Biochemist: The target is the ribonuclease VapC from Alphaproteobacteria, possibly just one domain of it, and the binder is a 76-residue minibinder.

Target: MKYLLDTNVLKELSRPKPHDNAKAWLSKVDDLDLAISVISVREITKGIEKKRKTDELVADRLAAAAQQIFTAYEGRIIPVDQKVATVWGGHLGRGDKNIDDVGLAATAQVHGLLVVTRNEEDFVGRGVAVLNPFKTPAKLITPA

Starting binder: MTEEEKKEFEEIKRELAEEFPDIFVFNEDGTLRMRENLDPEEAEDAEAIIEESEKAGVEEFVKAFQFYLLYQYLSN

Backbone model:
């Protein structure tokens, strides 16, 4: 595993026609090198349950799509263990208030992964390498 | 295609038009089409779903529909 996808990249790759640059980057990457965080699982599940309050049938279809994604990443969905939680808590204790982005960065730090995002500015300065595959050429930022 | 598969195709088409009435509409012959004057990205996504609706693969259409819903509702 080399790459930790943020939730928005994961959603983009679910589009019927993903962004050309992201698709081109993905074609050069081994699928086994892609990982997602349980934080993304929580974000997607939260969105599904929010929709369920107004439309149970659509929420069931969303859950089916989410399950296909989670099945495809089986063995590559990274949990928040004690090591990740410690790094995550440290960042939050030093005043970083973006809870989920900090958690994704902490996961990448512990596992030596490169964060793949469309919004590299959300991860710069959090001790992780960042890749934006939506840029031409793909924009790589080394850890600060 | 079995009668069960045909029923599922038609149910998904109805769901698309119901959930996204500003994007999808039925022709008089019962086929699905996208509305005019869609944003180009929205039109591309809608066209991909319509293309899947015209193929014989129910499993592929169900999957495409489910992922289309995921993007539409969870992209915000």
């Amino acid at each position: 595993m080399k790459y930790l996808l943020d939730t928005n990249v994961l959603k983009e790759l679910s589009r019927p026609k993903p962004h050309d640059n992201a698709k081109a980057w993905l074609s050069k990457v081994d699928d086994l090198d892609l990982a997602i965080s349980v934080i993304s699982v929580r974000e997607i599940t939260k969105g599904i349950e929010k929709k369920r309050k107004t439309d149970e049938l659509v929420a069931d279809r969303l859950a089916a799509a989410a399950q296909q994604i989670f099945t495809a990443y089986e063995g590559r969905i990274i949990p928040v263990d004690q090591k990740v939680a410690t790094v995550w808590g440290g960042h939050l204790g030093r005043g970083d208030k973006n809870i989920d982005d900090v958690g994704l960065a902490a996961t990448a730090q512990v596992h030596g992964l490169l964060v793949v995002t469309r919004n590299e500015e959300d991860f710069v300065g959090r001790g992780v390498a960042v890749l934006n595959p939506f840029k031409t050429p793909a924009k790589l930022i080394t850890p600060a | 295609m079995t009668e069960e598969e045909k029923k599922e195709f038609e149910e998904i088409k109805r769901e698309l038009a119901e959930e996204f009435p500003d994007i999808f509409v039925f022709n008089e012959d019962g086929t699905l089409r996208m509305r005019e004057n869609l944003d180009p990205e929205e039109a591309e996504d809608a066209e991909a779903i319509i293309e899947e609706s015209e193929k014989a693969g129910v499993e592929e259409f169900v999957k495409a529909f489910q992922f289309y819903l995921l993007y539409q509702y969870l992209s915000n």

What does the site look like?

Structural biologist: It is mostly helical, with a loop carrying target R15, P16 and K17. Target V58, L62, A65 and I69 offer nonpolar surface, bordered by charges such as K11, D55 and R61. The binder's third helix supplies much of the contact. All structures and binding effects here are computed predictions, with no experimental measurements behind them.

Biochemist: With the starting design as the current lead, what does F65→S + Y71→Q do?

Structural biologist: The mutant ranks lower. In the lead's third helix, F65 rests against target R61, while Y71 touches and hydrogen-bonds to target R15. Without these rings, no reliable binding pose emerges. Lost packing is a plausible cause, but the two edits can't be separated.

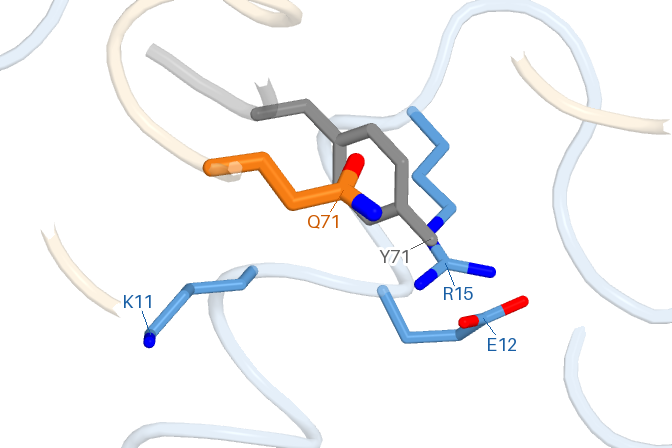
Y71→Q near target K11, E12 and R15, with the old side chain gray, the new one orange and target residues blue. Here and below, any dashes link polar atoms that lie close in one sampled model; only those that persist from model to model count as bonds in the text.

Biochemist: And Q66→F, on the same helix?

Structural biologist: The predicted effect is negative. Binder Q66 lies against target A65 and hydrogen-bonds to target Q68. Phenylalanine cannot make that bond, and the mutant's placement is uncertain, so I infer that this spot prefers a polar side chain.

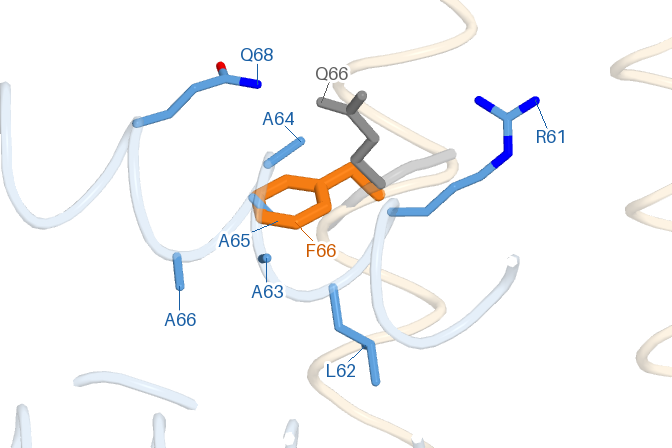
Q66→F laid onto the earlier pose, near target R61, A65 and Q68.

Biochemist: What about F65→Y?

Structural biologist: It comes out ahead in the prediction and becomes the current lead. Either ring packs against target R61, so the contacts don't explain the gain. Tyrosine keeps the flat surface and adds a hydroxyl, which may suit a charged neighbor.

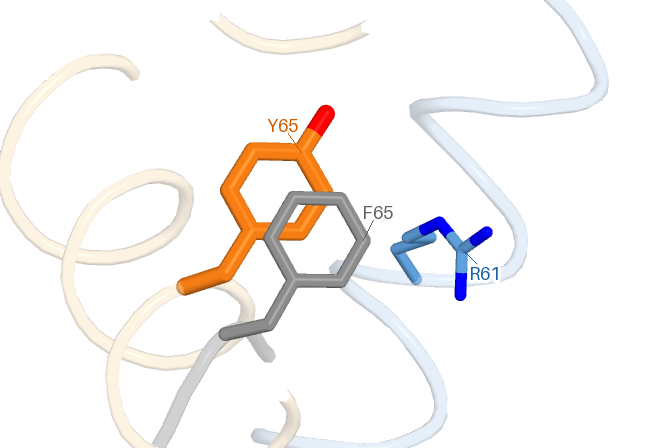
F65→Y beside target R61.

Biochemist: How does E52→I + Q66→E fare?

Structural biologist: It is expected to enhance affinity, and both edits join the current lead. Binder residue 66 trades its hydrogen bond to target Q68 for packing and a salt bridge with target R61. Residue 52, in the binder's second helix, has no lasting target contact either way. The new charge pair is an attractive explanation, though neither edit appears alone.

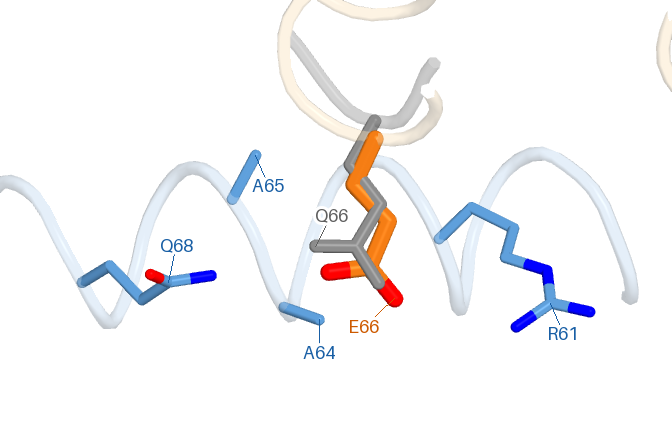
Q66→E with target R61, A65 and Q68.

Biochemist: What happens with F67→L + L70→N?

Structural biologist: That ranks far lower, with no dependable pose. In the lead, F67 spreads across target S14, A65, Q68 and I69, and L70 meets target L62. Shrinking one and making the other polar probably strips the interface of its nonpolar center.

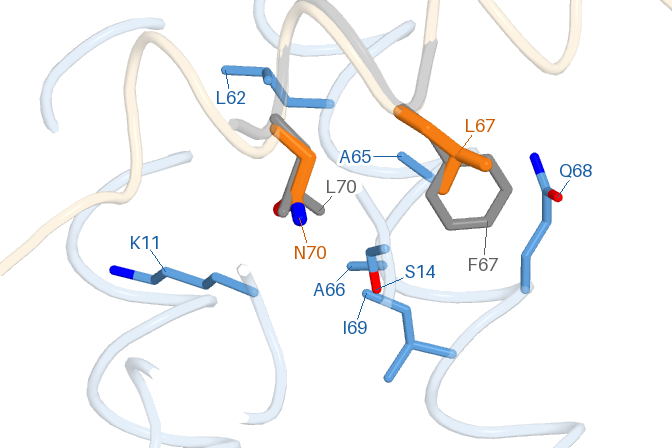
F67→L + L70→N among target S14, L62, A65, Q68 and I69.

Biochemist: And reversing a charge in the first helix, E19→K?

Structural biologist: The ranking is essentially unchanged, so the lead stays. Binder E19 sits near the like charge of target D55. Lysine turns that into a salt bridge and still touches target V58. However, binder E66 loses its bridge to target R61 and binder L74 leaves target K11, which may cancel the benefit.

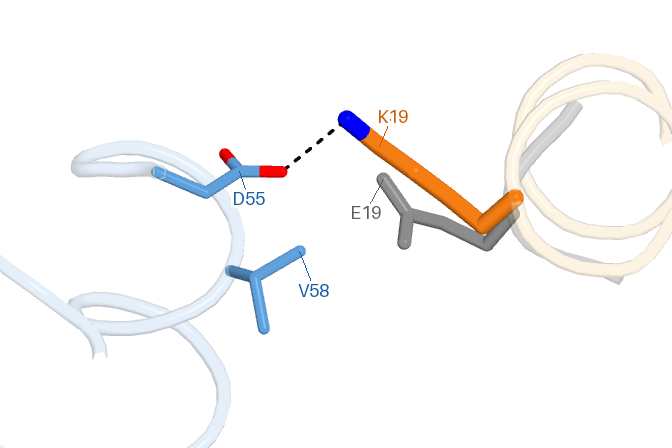
E19→K beside target D55 and V58.

Biochemist: What about E66→L + L69→I?

Structural biologist: The predicted effect is strongly negative, and the mutant can't be placed with confidence. Both original residues pack on target R61, and E66 also pairs with its charge. Leucine cannot form that salt bridge, while isoleucine branches closer to the backbone and may fit differently. Either could contribute.

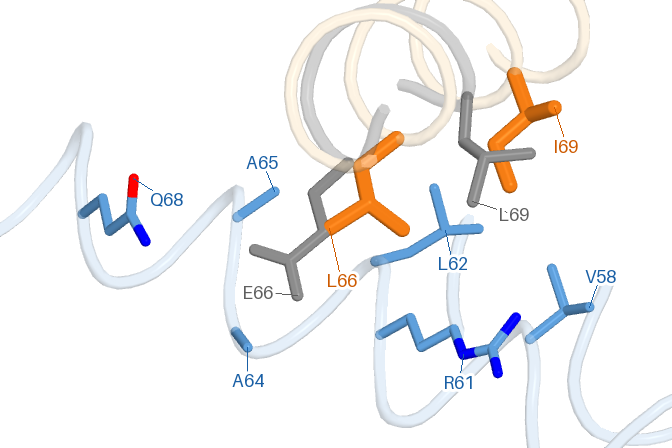
E66→L + L69→I near target V58, R61 and L62.

Biochemist: How about I12→E + L74→E?

Structural biologist: It comes out behind in the prediction. Binder residue 12, in the first helix, goes from grazing target R61 to forming a salt bridge with it. But L74, in the binder's tail, had touched target K11, G47 and L62 and made a backbone hydrogen bond to K11. Glutamate keeps only the K11 packing. Elsewhere, binder Y71 gains contacts with target K11 and R15, and binder E19 leaves target V58. The added bridge may not repay the lost nonpolar packing.

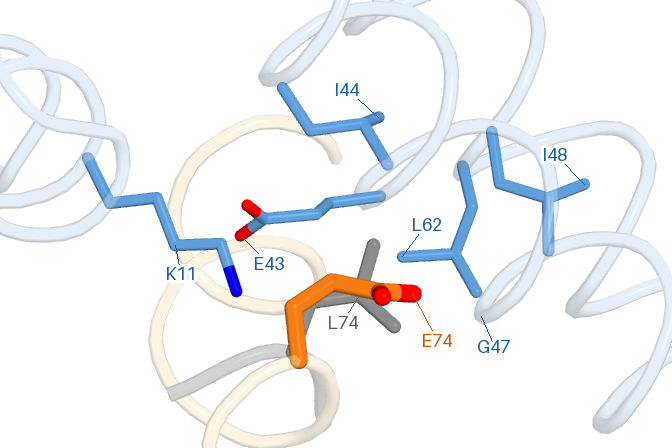
L74→E near target K11, G47 and L62.

Biochemist: And I12→Y + Y71→E?

Structural biologist: This mutant ranks much lower and has no trustworthy pose. It puts a bulky ring where binder I12 only brushes target R61, and removes the ring resting on target R15. This pair alone can't tell us which matters more.

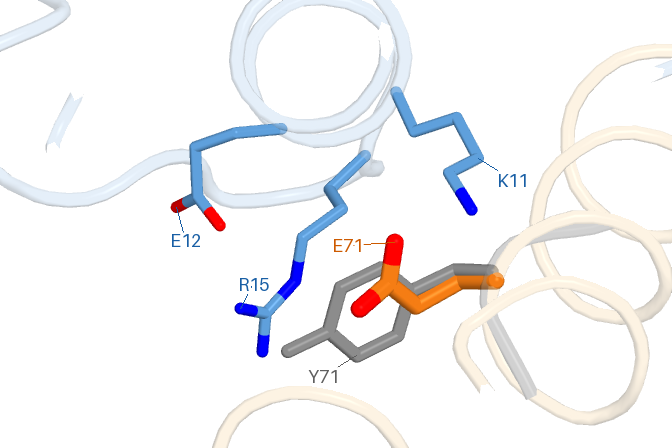
Y71→E near target K11, E12 and R15.

Biochemist: What does F26→Y do?

Structural biologist: The predicted effect is about neutral, and the edit isn't kept. This position is on a binder strand, where neither ring makes steady contact with the target.

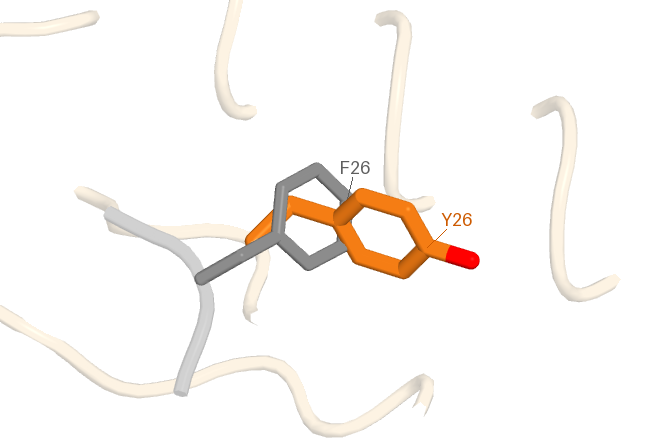
F26→Y, with no target residue close enough to draw.

Biochemist: What about E15→R + F67→N?

Structural biologist: It is expected to reduce affinity. Binder E15, in the first helix, touches target L57 and bridges to target R61. Arginine pairs with target D55 instead, while binder E8 picks up R61. Meanwhile, asparagine at 67 retains target S14 but loses A65, Q68 and I69. Since the charges find new partners, I suspect the missing ring, without proof.

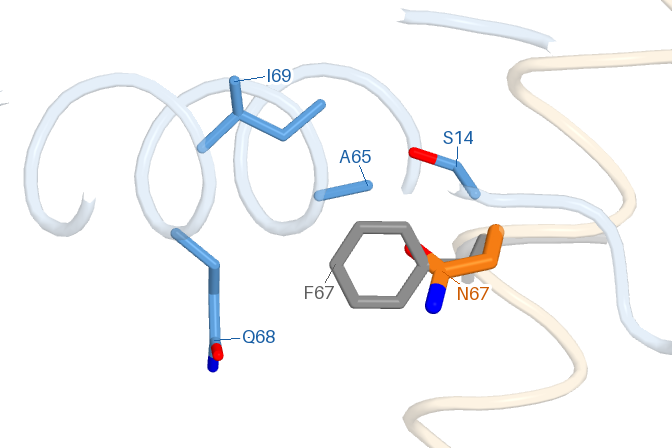
F67→N near target S14, A65, Q68 and I69.

Biochemist: And I49→H + K63→V?

Structural biologist: That falls far behind in the prediction, with its pose unresolved. In the lead, second-helix I49 lightly touches target P16, and third-helix K63 lies against target Q68. Such modest contacts don't readily explain so large a drop.

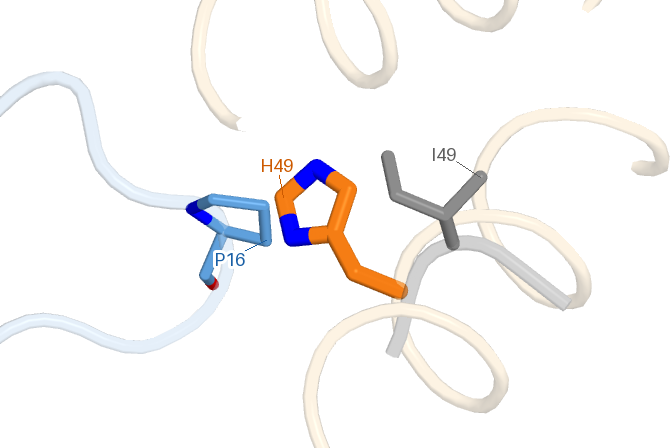
I49→H laid onto the earlier pose, beside target P16.

Biochemist: How does I12→V + Y65→D do?

Structural biologist: It ranks far lower, and no convincing pose is found. Binder I12 has only a glancing contact with target R61, whereas Y65 packs against it. Aspartate offers the opposite charge to arginine, but it may be too short to replace the ring's surface.

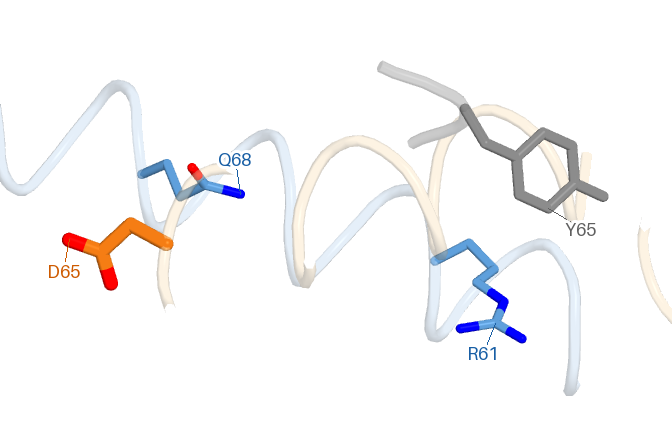
Y65→D laid onto the earlier pose, near target R61 and Q68.

Biochemist: What about E44→M + F67→T?

Structural biologist: The predicted effect is negative. Methionine at 44, in the second helix, still touches target K17 but gives up the salt bridge. Threonine at 67 exchanges the ring's broad packing for a hydrogen bond to the backbone of target S14, and binder Y71 gains one to target R15. Those bonds apparently don't make up for the combined losses.

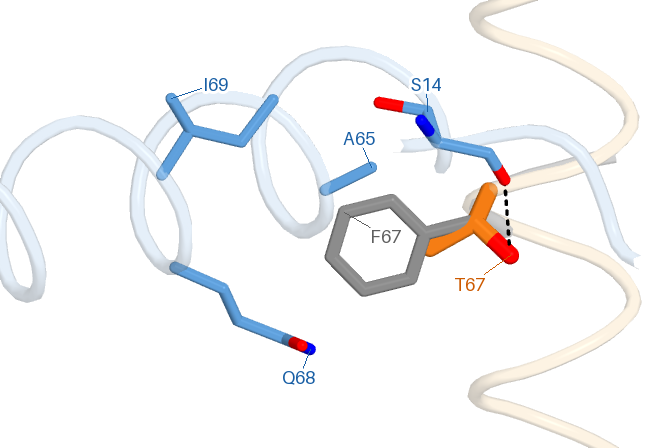
F67→T near target S14, A65, Q68 and I69.

Biochemist: And I12→V by itself?

Structural biologist: It ranks higher and becomes the current lead. Valine, like isoleucine, only skims target R61, so the changes lie elsewhere. Binder Y71 gains packing on target K11 and S14, while binder L74 reaches target T7 and loses G47 and its backbone bond to K11. Perhaps the smaller side chain lets the binder settle differently. This also points to Y65→D as the harmful edit in the earlier pair.

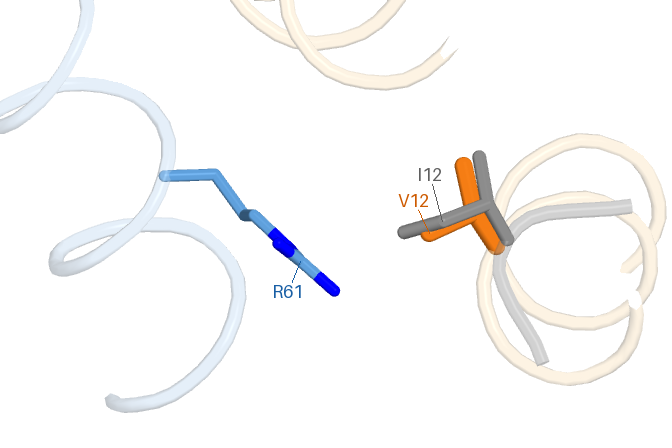
I12→V beside target R61.

Biochemist: What does Y71→E do alone?

Structural biologist: It is expected to reduce affinity sharply. The tyrosine covers target K11, S14 and R15. Glutamate keeps only R15 and sits near the negative charge of target E12. Binder L74 recovers some contacts, but binder D45 and Y68 lose target P16, and binder Y73 loses target L62. Repulsion and lost packing probably combine, consistent with the earlier mutants lacking this ring.

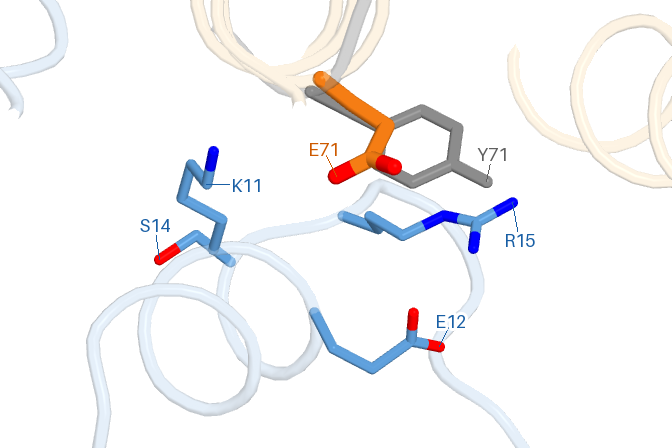
Y71→E among target K11, E12, S14 and R15.

Biochemist: How about F67→E + L70→S?

Structural biologist: That comes out far behind in the prediction, without a credible pose. In the lead, both residues pack on target A65 and I69, and F67 also reaches target S14 and Q68. A charge and a small hydroxyl group are likely poor substitutes on this largely nonpolar patch.

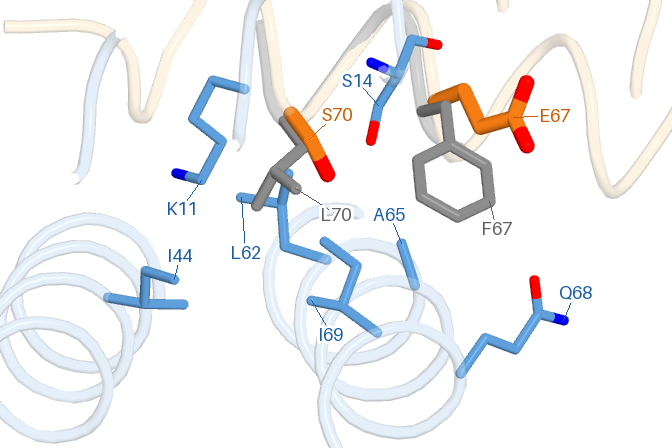
F67→E + L70→S near target S14, A65, Q68 and I69.

Biochemist: And E19→K + A64→T?

Structural biologist: The predicted effect is positive, and both edits are kept. Binder residue 19 gives up a salt bridge with target K51 but replaces repulsion from target D55 with attraction, still touching V58. Binder residue 64, in the third helix, has no steady target contact before or after. Binder Y71 gains target E12, and binder L74 swaps target T7 for G47 and L62, while binder L69 loses L62. Since E19→K alone was neutral on an earlier lead, the gain could come from threonine, the changed background or the combination.

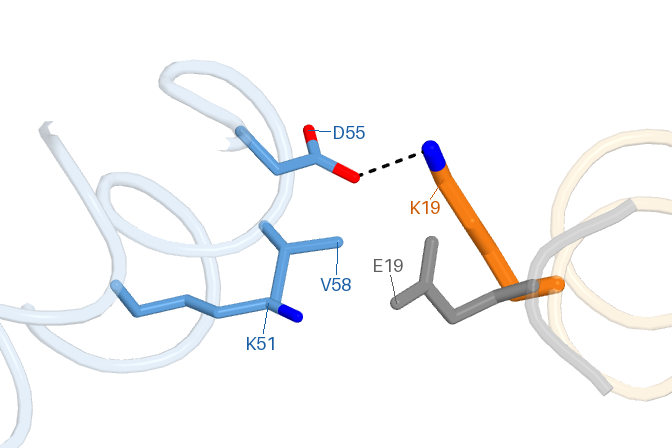
E19→K with target K51, D55 and V58.

Biochemist: Which design is best overall?

Structural biologist: That one, carrying I12→V + E19→K + E52→I + A64→T + F65→Y + Q66→E. It ranks far higher than the start, and its interface is predicted with confidence.

Final binder: MTEEEKKEFEEVKRELAEKFPDIFVFNEDGTLRMRENLDPEEAEDAEAIIEISEKAGVEEFVKTYEFYLLYQYLSN

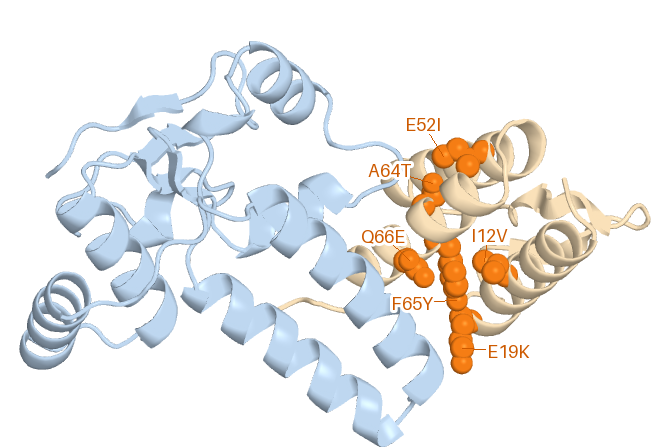
The final complex, with the target pale blue, the binder pale orange and side chains that differ from the start as orange spheres.

Biochemist: So what does this target want from a binder?

Structural biologist: The predictions favor a nonpolar and aromatic center on the third helix and tail. Binder F67 covers target S14, A65, Q68 and I69, with L70 alongside, and Y71 lies against target E12 and R15. Binder L69, Y73 and L74 pack along the target surface running from V58 and L62 to I44 and G47. Tyrosine is preferred at binder 65, although it has no steady contact in the final model, and valine at 12.

Around that center, the favored designs match charges: binder E15 and E66 with target R61, E41 and D45 with target R15, and K19 with target D55. Binder A48, I49 and Y68 add nonpolar contact with target P16.

The predictions argue against glutamate at binder 71, aspartate at 65 and nonpolar residues at 66. They also disfavor smaller or polar replacements at 67, 70 and 74, though that evidence comes from paired edits. A new salt bridge or hydrogen bond is not expected to help if it comes at the cost of central packing.